# An antibody Fv against a ParE-like toxin domain

The starting design is an antibody Fv that sits across the strands and a short helix of its target, a ParE-like toxin domain-containing protein from a bacterial type II toxin-antitoxin system.

Target: MRMFEIRSAKAVRKDLKKLSPEVLKNIKTVHFRNIRENPFQPDELGYAFKGMRSCHFSHKGTSYRIIYEIFEKDELIVIVMIGHREGFYEKLKRRLI

Starting design: VH: EVQLQESGPSLVKPSQTLSLTCSVTGDHLTLVTDNWIRKFPGNKLEYMGYINYYDFSFYNPSLKSRISITRDTSKNQYYLQLNSVTTEDTATYYCARRYGNSYLEYWGQGTTLTVSS VL: DVLMTQTPLSLPVSLGDQASISCRSSQSLVNSNGNNKLEWYLQKPGQSPKLLIYKASNRASGVPDRFSGSGSGTDFTLKISRVEAEDLGVYYCFQSKTSPETFGAGTKLELK

This is the structural model for those sequences.
Amino acid sequence: MRMFEIRSAKAVRKDLKKLSPEVLKNIKTVHFRNIRENPFQPDELGYAFKGMRSCHFSHKGTSYRIIYEIFEKDELIVIVMIGHREGFYEKLKRRLI
Amino acid sequence: EVQLQESGPSLVKPSQTLSLTCSVTGDHLTLVTDNWIRKFPGNKLEYMGYINYYDFSFYNPSLKSRISITRDTSKNQYYLQLNSVTTEDTATYYCARRYGNSYLEYWGQGTTLTVSS
Amino acid sequence: DVLMTQTPLSLPVSLGDQASISCRSSQSLVNSNGNNKLEWYLQKPGQSPKLLIYKASNRASGVPDRFSGSGSGTDFTLKISRVEAEDLGVYYCFQSKTSPETFGAGTKLELK
């Protein structure tokens, strides 16, 4: 299995600052690893977000989403957005459009 | 409908920096990758590199230390900078834009650059 | 880099002939989705390159059905069933599987 490089879009730094230390640790130690190991496992998102994939998880009753995009030819994964499930795709639309 | 147009100098001296602009009109898609390709005398095409929507750039290793691709989304423009040119950089330069599953669907007219003393 | 070898480099034809152009890559062009990342472009005299075929066999919008692409993995073919004057120019295969993306050397389709 090829290992892809993970980079974060600039705006993700603000996303990370809004998360608790526990959630941040969980993301960095578990979820980024899961994405790197099985980047194509989640289905692609719909039209406006074509080519993007979503990793979902819960932490202490709160649902979170990590949006990423794979640039296979460059062996690169870009983390696009991280946040709570509520209002997530509206926020993603504003960030990308 | 979508139109790309290269602009910049037609003649540059060796050791100078080439700067080209690609201007795009008629396009409303936001998930695009902006590419530069050149054609040498003798019809050989070289893919130079790209900048994507997240401002990550990838460059052909043959050009890595000399090339920079940047963009200005408010003007719907993107730019090529190629440092320390030699006569081997004489070519026709094309800008091209990829959409969706990444085909070079739209190309500019091309601009011919000569590098000469 | 992935080497793209086109044959022939020059293809003289009469109008109405069939034409066949081969492209061979030094590595498989099949990506993780099972798609062949192989494209064909035509550059007519005085024009910019135009996309003809993507994913080895899919015609781009507006491309006549006399153009067909075939092949998988490392061996690809572009066929023109009845060459017309507007088909003359240089044909390039192009791989977008692995950076840096690379073109074949081109095949000049020209009148005898």

All structures and binding effects here are computed, and none has been tested experimentally. Numbering is sequential along each chain. Binder residues are marked heavy or light, and unmarked residues belong to the target.

CDR-H2 covers the strands, where heavy Y54 lies against A9, F71, V78 and V80 and hydrogen-bonds to E69. Light S32 holds E72, light S99 bonds to D74 and the K73 backbone, and light E101 forms a salt bridge with K73.

## The stretch from E69 to K73

Round 1 introduces light K97A/E101Q, and predicted affinity stands above that of the starting design. Light position 97 only grazes K73, as lysine or alanine. Light Q101 still rests against K73 but gives up the salt bridge. Removing a positive charge near K73 may offset that loss, though the two effects cannot be separated. This variant becomes the working design.

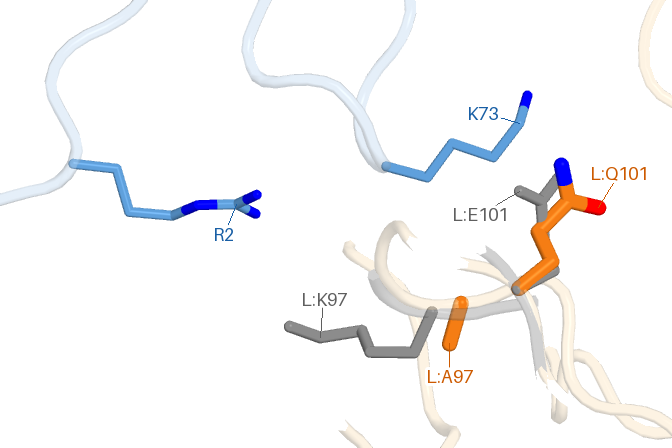
Light E101Q and K97A with target R2 and K73, with old side chains in gray, new ones in orange and target residues in blue. The close-ups each come from a single predicted structure, whose polar contacts are dashed; only those that persist from model to model count as bonds in the text.

Round 2 is heavy N101Q, which, per the model, probably boosts affinity. The asparagine hardly reaches the target. Glutamine, one methylene longer, hydrogen-bonds to E69 and the I70 backbone and leans on F71, so reach is the likely explanation. Elsewhere, heavy Y53 gains contact with F71, and light N33 bonds to E44. The substitution is kept.

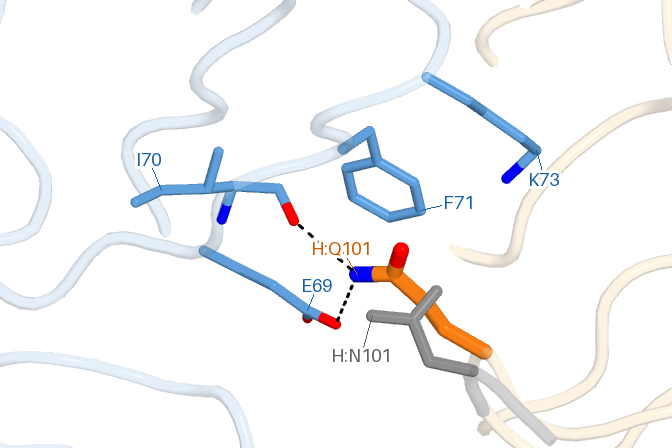
Heavy N101Q with target E69, I70, F71 and K73.

In round 3, the predicted outcome of light N31D/S96R is a loss of binding. Light D31 replaces a neutral amide with a negative charge close to E72, a plausible source of repulsion. Light R96, like the serine, only brushes K73. Among other shifts, heavy Q101 loses its bond to the I70 backbone. Both substitutions are dropped.

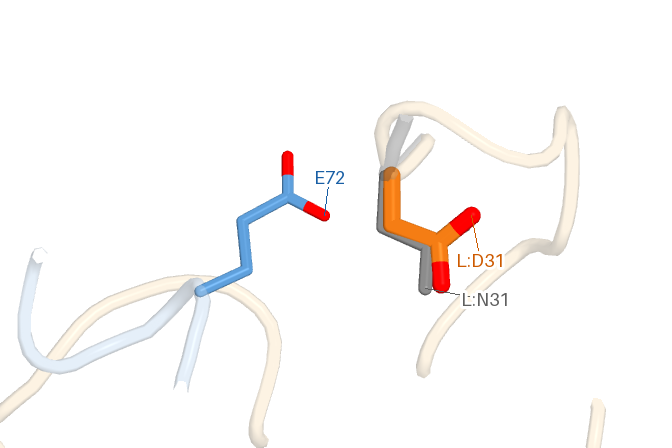
Light N31D beside target E72.

## CDR-H2 on the strands, and the light-chain loops

Round 4 pairs heavy F56I with light A60F, and computed binding is about unaltered. Heavy I56 stays against R7 and trades V78 for L76, suggesting that an aliphatic side chain can serve here. Light position 60 has no lasting contact in either form. The working design stays as it is.

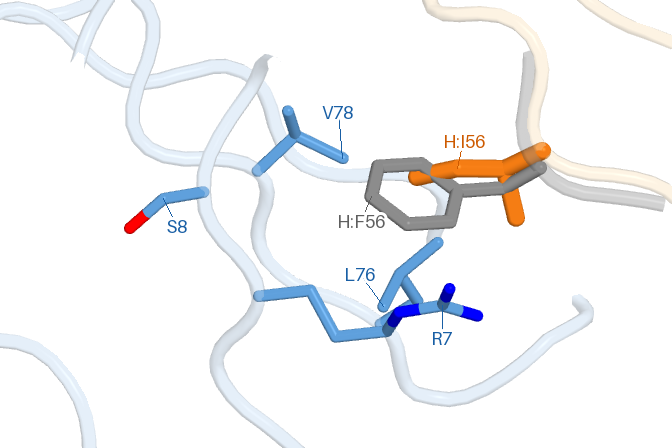
Heavy F56I with target R7, S8, L76 and V78.

Adding heavy Y53R/Y54L in round 5 is expected to make binding much weaker. In the working design, both tyrosines hydrogen-bond to E69 and lie against E69 and F71. Heavy R53 merely skims L96, heavy L54 contacts only A9 and V80, and the binder shifts on the target. Losing two rings that combine packing with hydrogen bonding probably explains the drop. The pair is discarded.

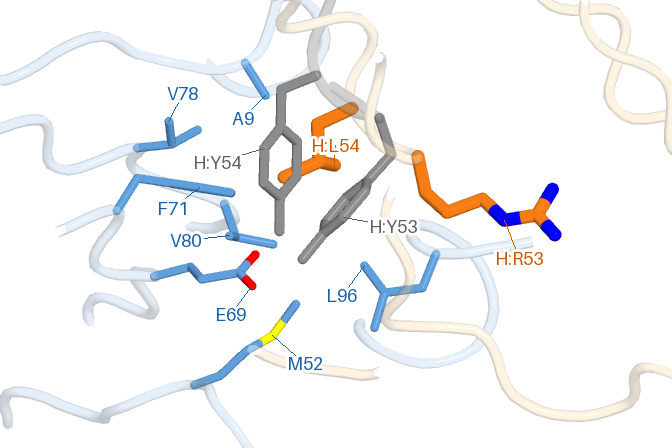
Heavy Y53R/Y54L with target A9, M52, E69, F71, V78, V80 and L96.

After heavy F58I and light N33A in round 6, modelled affinity stands about level with that of the working design. Heavy I58 keeps D74 but lets go of L76, while light A33 cannot make the hydrogen bond to E44. Neither lost contact seems essential, and neither substitution is adopted.

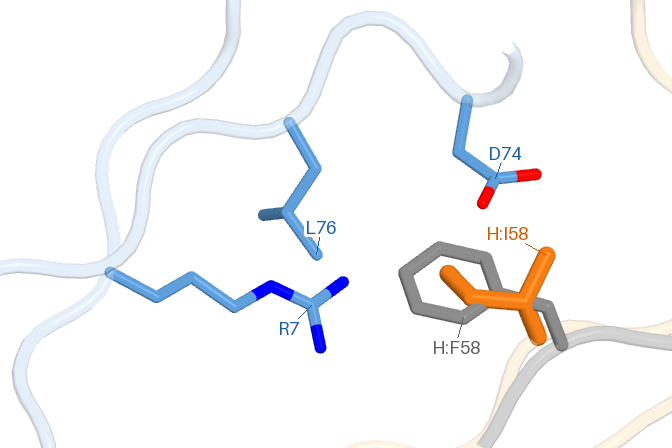
Heavy F58I with target R7, D74 and L76.

Round 7 combines heavy Y54N with light S99K, which, per the model, probably lowers affinity sharply. The substitutions remove the ring covering F71, V78 and V80, along with the hydroxyls that bond to E69 and D74. The variant cannot be placed reliably on the target, so its new contacts are unknown and the loss cannot be assigned to either change. It is set aside.

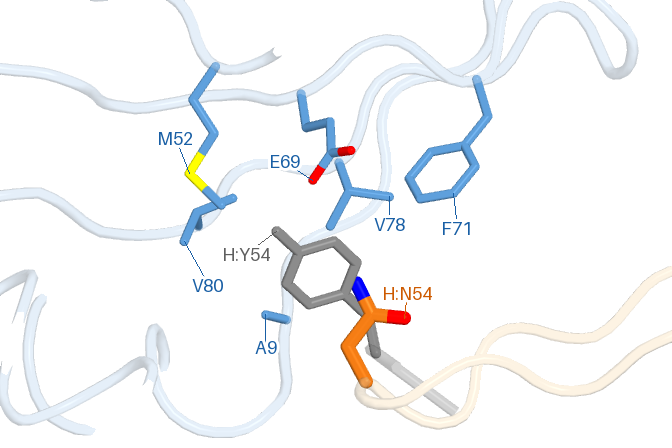
Heavy Y54N, laid onto the earlier design's pose, with target A9, M52, E69, F71, V78 and V80.

In round 8, the modelled outcome of heavy N52Y/F58M is a large loss of binding. Heavy M58 retains the phenylalanine's contacts with D74 and L76. Heavy Y52 keeps F71 and adds V78 and a hydrogen bond to E69, but heavy Y53 loses its own hold on E69. The bulkier residue may be displacing a well-placed neighbor, which would explain why new contacts bring no benefit. Neither change is kept.

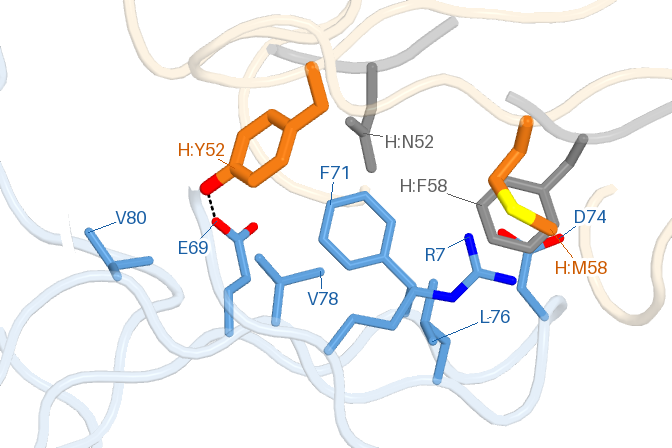
Heavy N52Y/F58M with target R7, E69, F71, D74, L76, V78 and V80.

Computed for heavy Y54M alone in round 9: much weaker binding. Methionine covers A9, V78 and V80, but loses the packing against F71 and E69 and cannot replace the hydroxyl's bond to E69. Hydrophobic bulk alone appears insufficient, consistent with the leucine variant in round 5. Heavy Y54 stays.

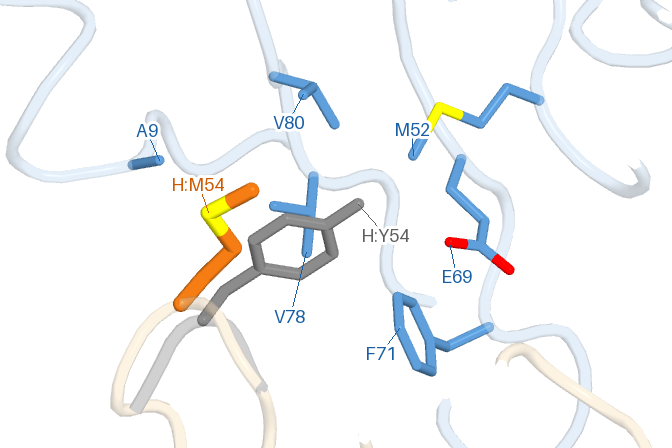
Heavy Y54M with target A9, M52, E69, F71, V78 and V80.

Adding heavy F56I by itself in round 10 is expected to make little difference to binding. Isoleucine again keeps R7 and exchanges V78 for L76, supporting the reading that an aromatic ring is optional here. The working design retains phenylalanine.

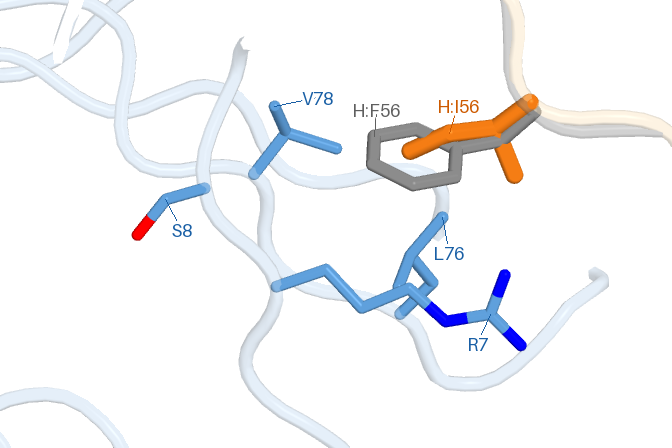
Heavy F56I among target R7, S8, L76 and V78.

## The light chain at E72 and K73, and the heavy chain around E69

Predicted affinity after light A97H in round 11 stands roughly level with that of the working design. Histidine, like alanine, makes only glancing contact with K73, so the larger side chain apparently finds no partner. Alanine remains.

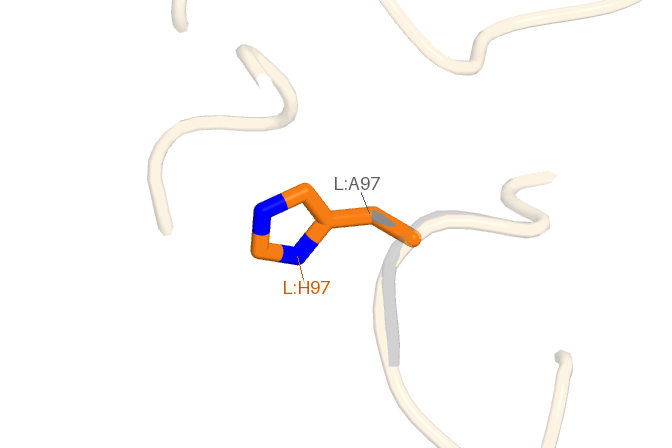
Light A97H, with no target residue close enough to be drawn.

Round 12 brings heavy Y53L with light S32Y, and the model suggests that the pair lowers affinity. Heavy L53 gives up E69 and F71 and only grazes L96. Light Y32 preserves the contact with F40 and its own backbone bond to E72, but loses the serine's side-chain bonds to R2 and E72. Either loss could matter, and the pair is dropped.

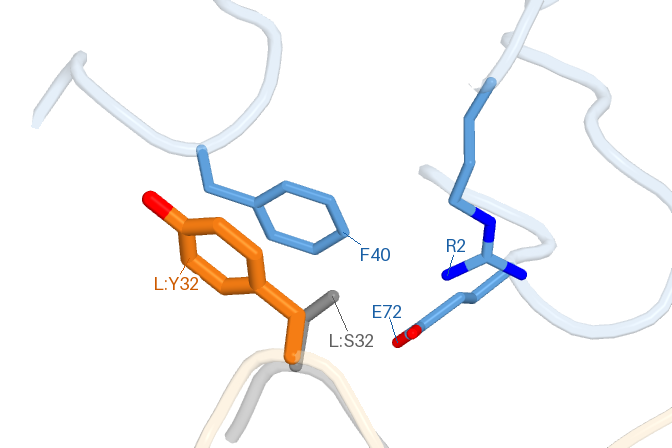
Light S32Y with target R2, F40 and E72.

In round 13, the predicted outcome of heavy T33S/G100R is a gain in binding. Where glycine has no stable contact, heavy R100 forms a salt bridge with E69 and hydrogen-bonds to the backbones of A48 and K50. Its long, positive side chain suits an acidic residue beside an accessible loop backbone. Heavy position 33 makes no steady contact either way, so the arginine is the likelier cause, although it is not tested alone. The bond from light N33 to E44 disappears. Both substitutions enter the working design.

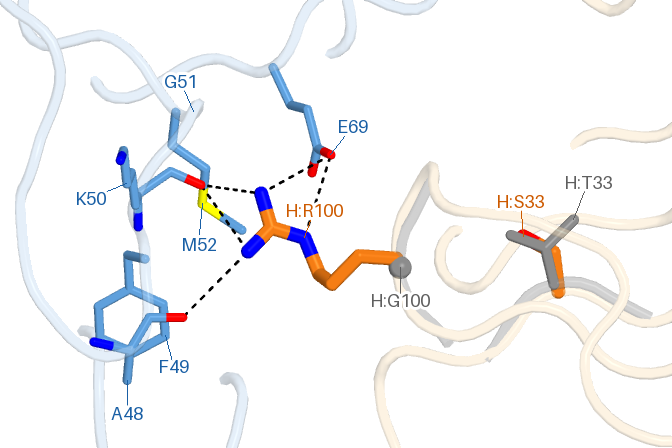
Heavy T33S/G100R with target A48, F49, K50, G51, M52 and E69.

## The flanks at K73, D74 and R7

Computed for light T98Q in round 14: essentially unaltered binding. Both side chains only brush K73, so extra length seems to offer nothing at this position. The substitution is not kept.

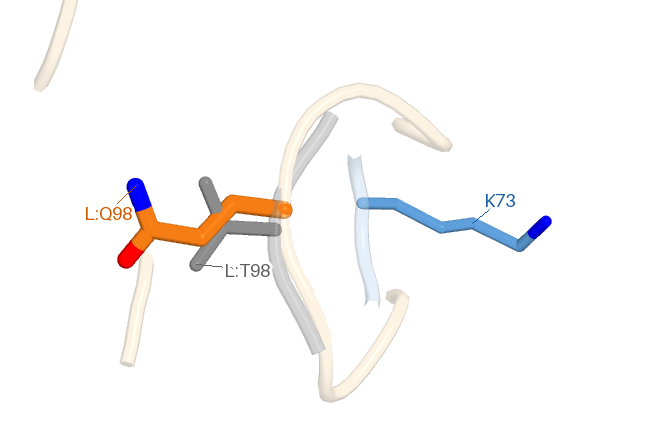
Light T98Q near target K73.

Adding heavy F56G in round 15 is expected to weaken binding. Phenylalanine now lies against R7, S8 and V78, whereas glycine scarcely meets R7. Light S99 also loses a hydrogen bond to the K73 backbone. Together with the tolerated isoleucine, this suggests that heavy position 56 needs hydrophobic bulk. Phenylalanine stays.

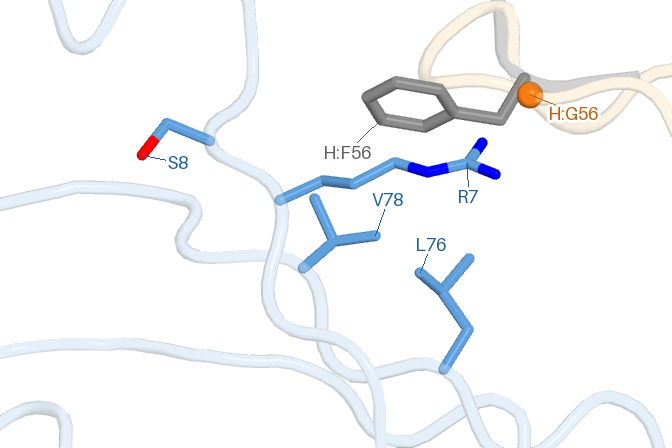
Heavy F56G with target R7, S8, L76 and V78.

After heavy Y50L/F58I in round 16, predicted affinity stands about level with that of the working design. Heavy L50 loses the tyrosine's hydrogen bonds and close packing with K73 and D74, and heavy I58 again loses L76. The contacts do not explain why this costs so little. The working design is unchanged.

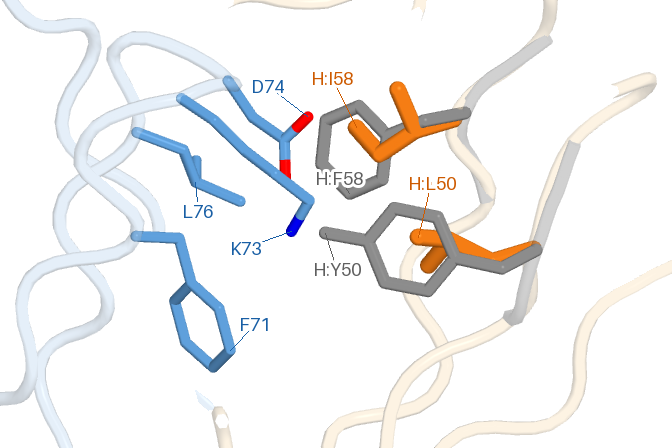
Heavy Y50L/F58I with target F71, K73, D74 and L76.

## The whole interface

The best design is the one from round 13, carrying heavy T33S/G100R/N101Q and light K97A/E101Q. It is predicted to bind far better than the starting design, and its interface is modelled with confidence.

Final design: VH: EVQLQESGPSLVKPSQTLSLTCSVTGDHLTLVSDNWIRKFPGNKLEYMGYINYYDFSFYNPSLKSRISITRDTSKNQYYLQLNSVTTEDTATYYCARRYRQSYLEYWGQGTTLTVSS VL: DVLMTQTPLSLPVSLGDQASISCRSSQSLVNSNGNNKLEWYLQKPGQSPKLLIYKASNRASGVPDRFSGSGSGTDFTLKISRVEAEDLGVYYCFQSATSPQTFGAGTKLELK

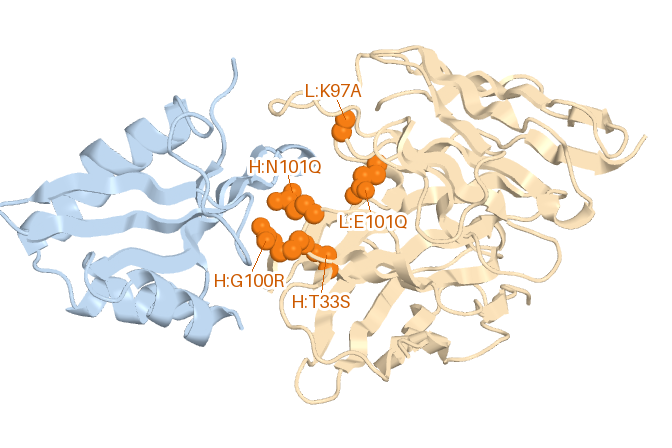
The final complex, with the target in pale blue, the binder in pale orange and side chains that differ from the start as orange spheres.

The predictions favor a binder that surrounds E69 with hydrogen-bond donors while covering F71, V78 and V80. Tyrosine at heavy 54 is the clearest requirement, since every variant replacing it fares much worse. Tyrosine at heavy 53 and a compact asparagine at heavy 52 also look preferable, though that evidence comes from paired substitutions. In CDR-H3, the models favor long polar side chains that reach both E69 and the target backbone: glutamine at heavy 101 and probably arginine at heavy 100.

The flanks appear more permissive. Heavy 56 and 58 accept phenylalanine or isoleucine, heavy 50 tolerates leucine, and neutral residues at light 97 and 101 are favored over the original charged pair. Serines at light 32 and 99 supply hydrogen bonds along E72 to D74 and seem worth retaining. The predictions argue against glycine at heavy 56 and, less directly, against an acidic side chain beside E72 or added bulk that pushes the CDR-H2 tyrosines away from E69.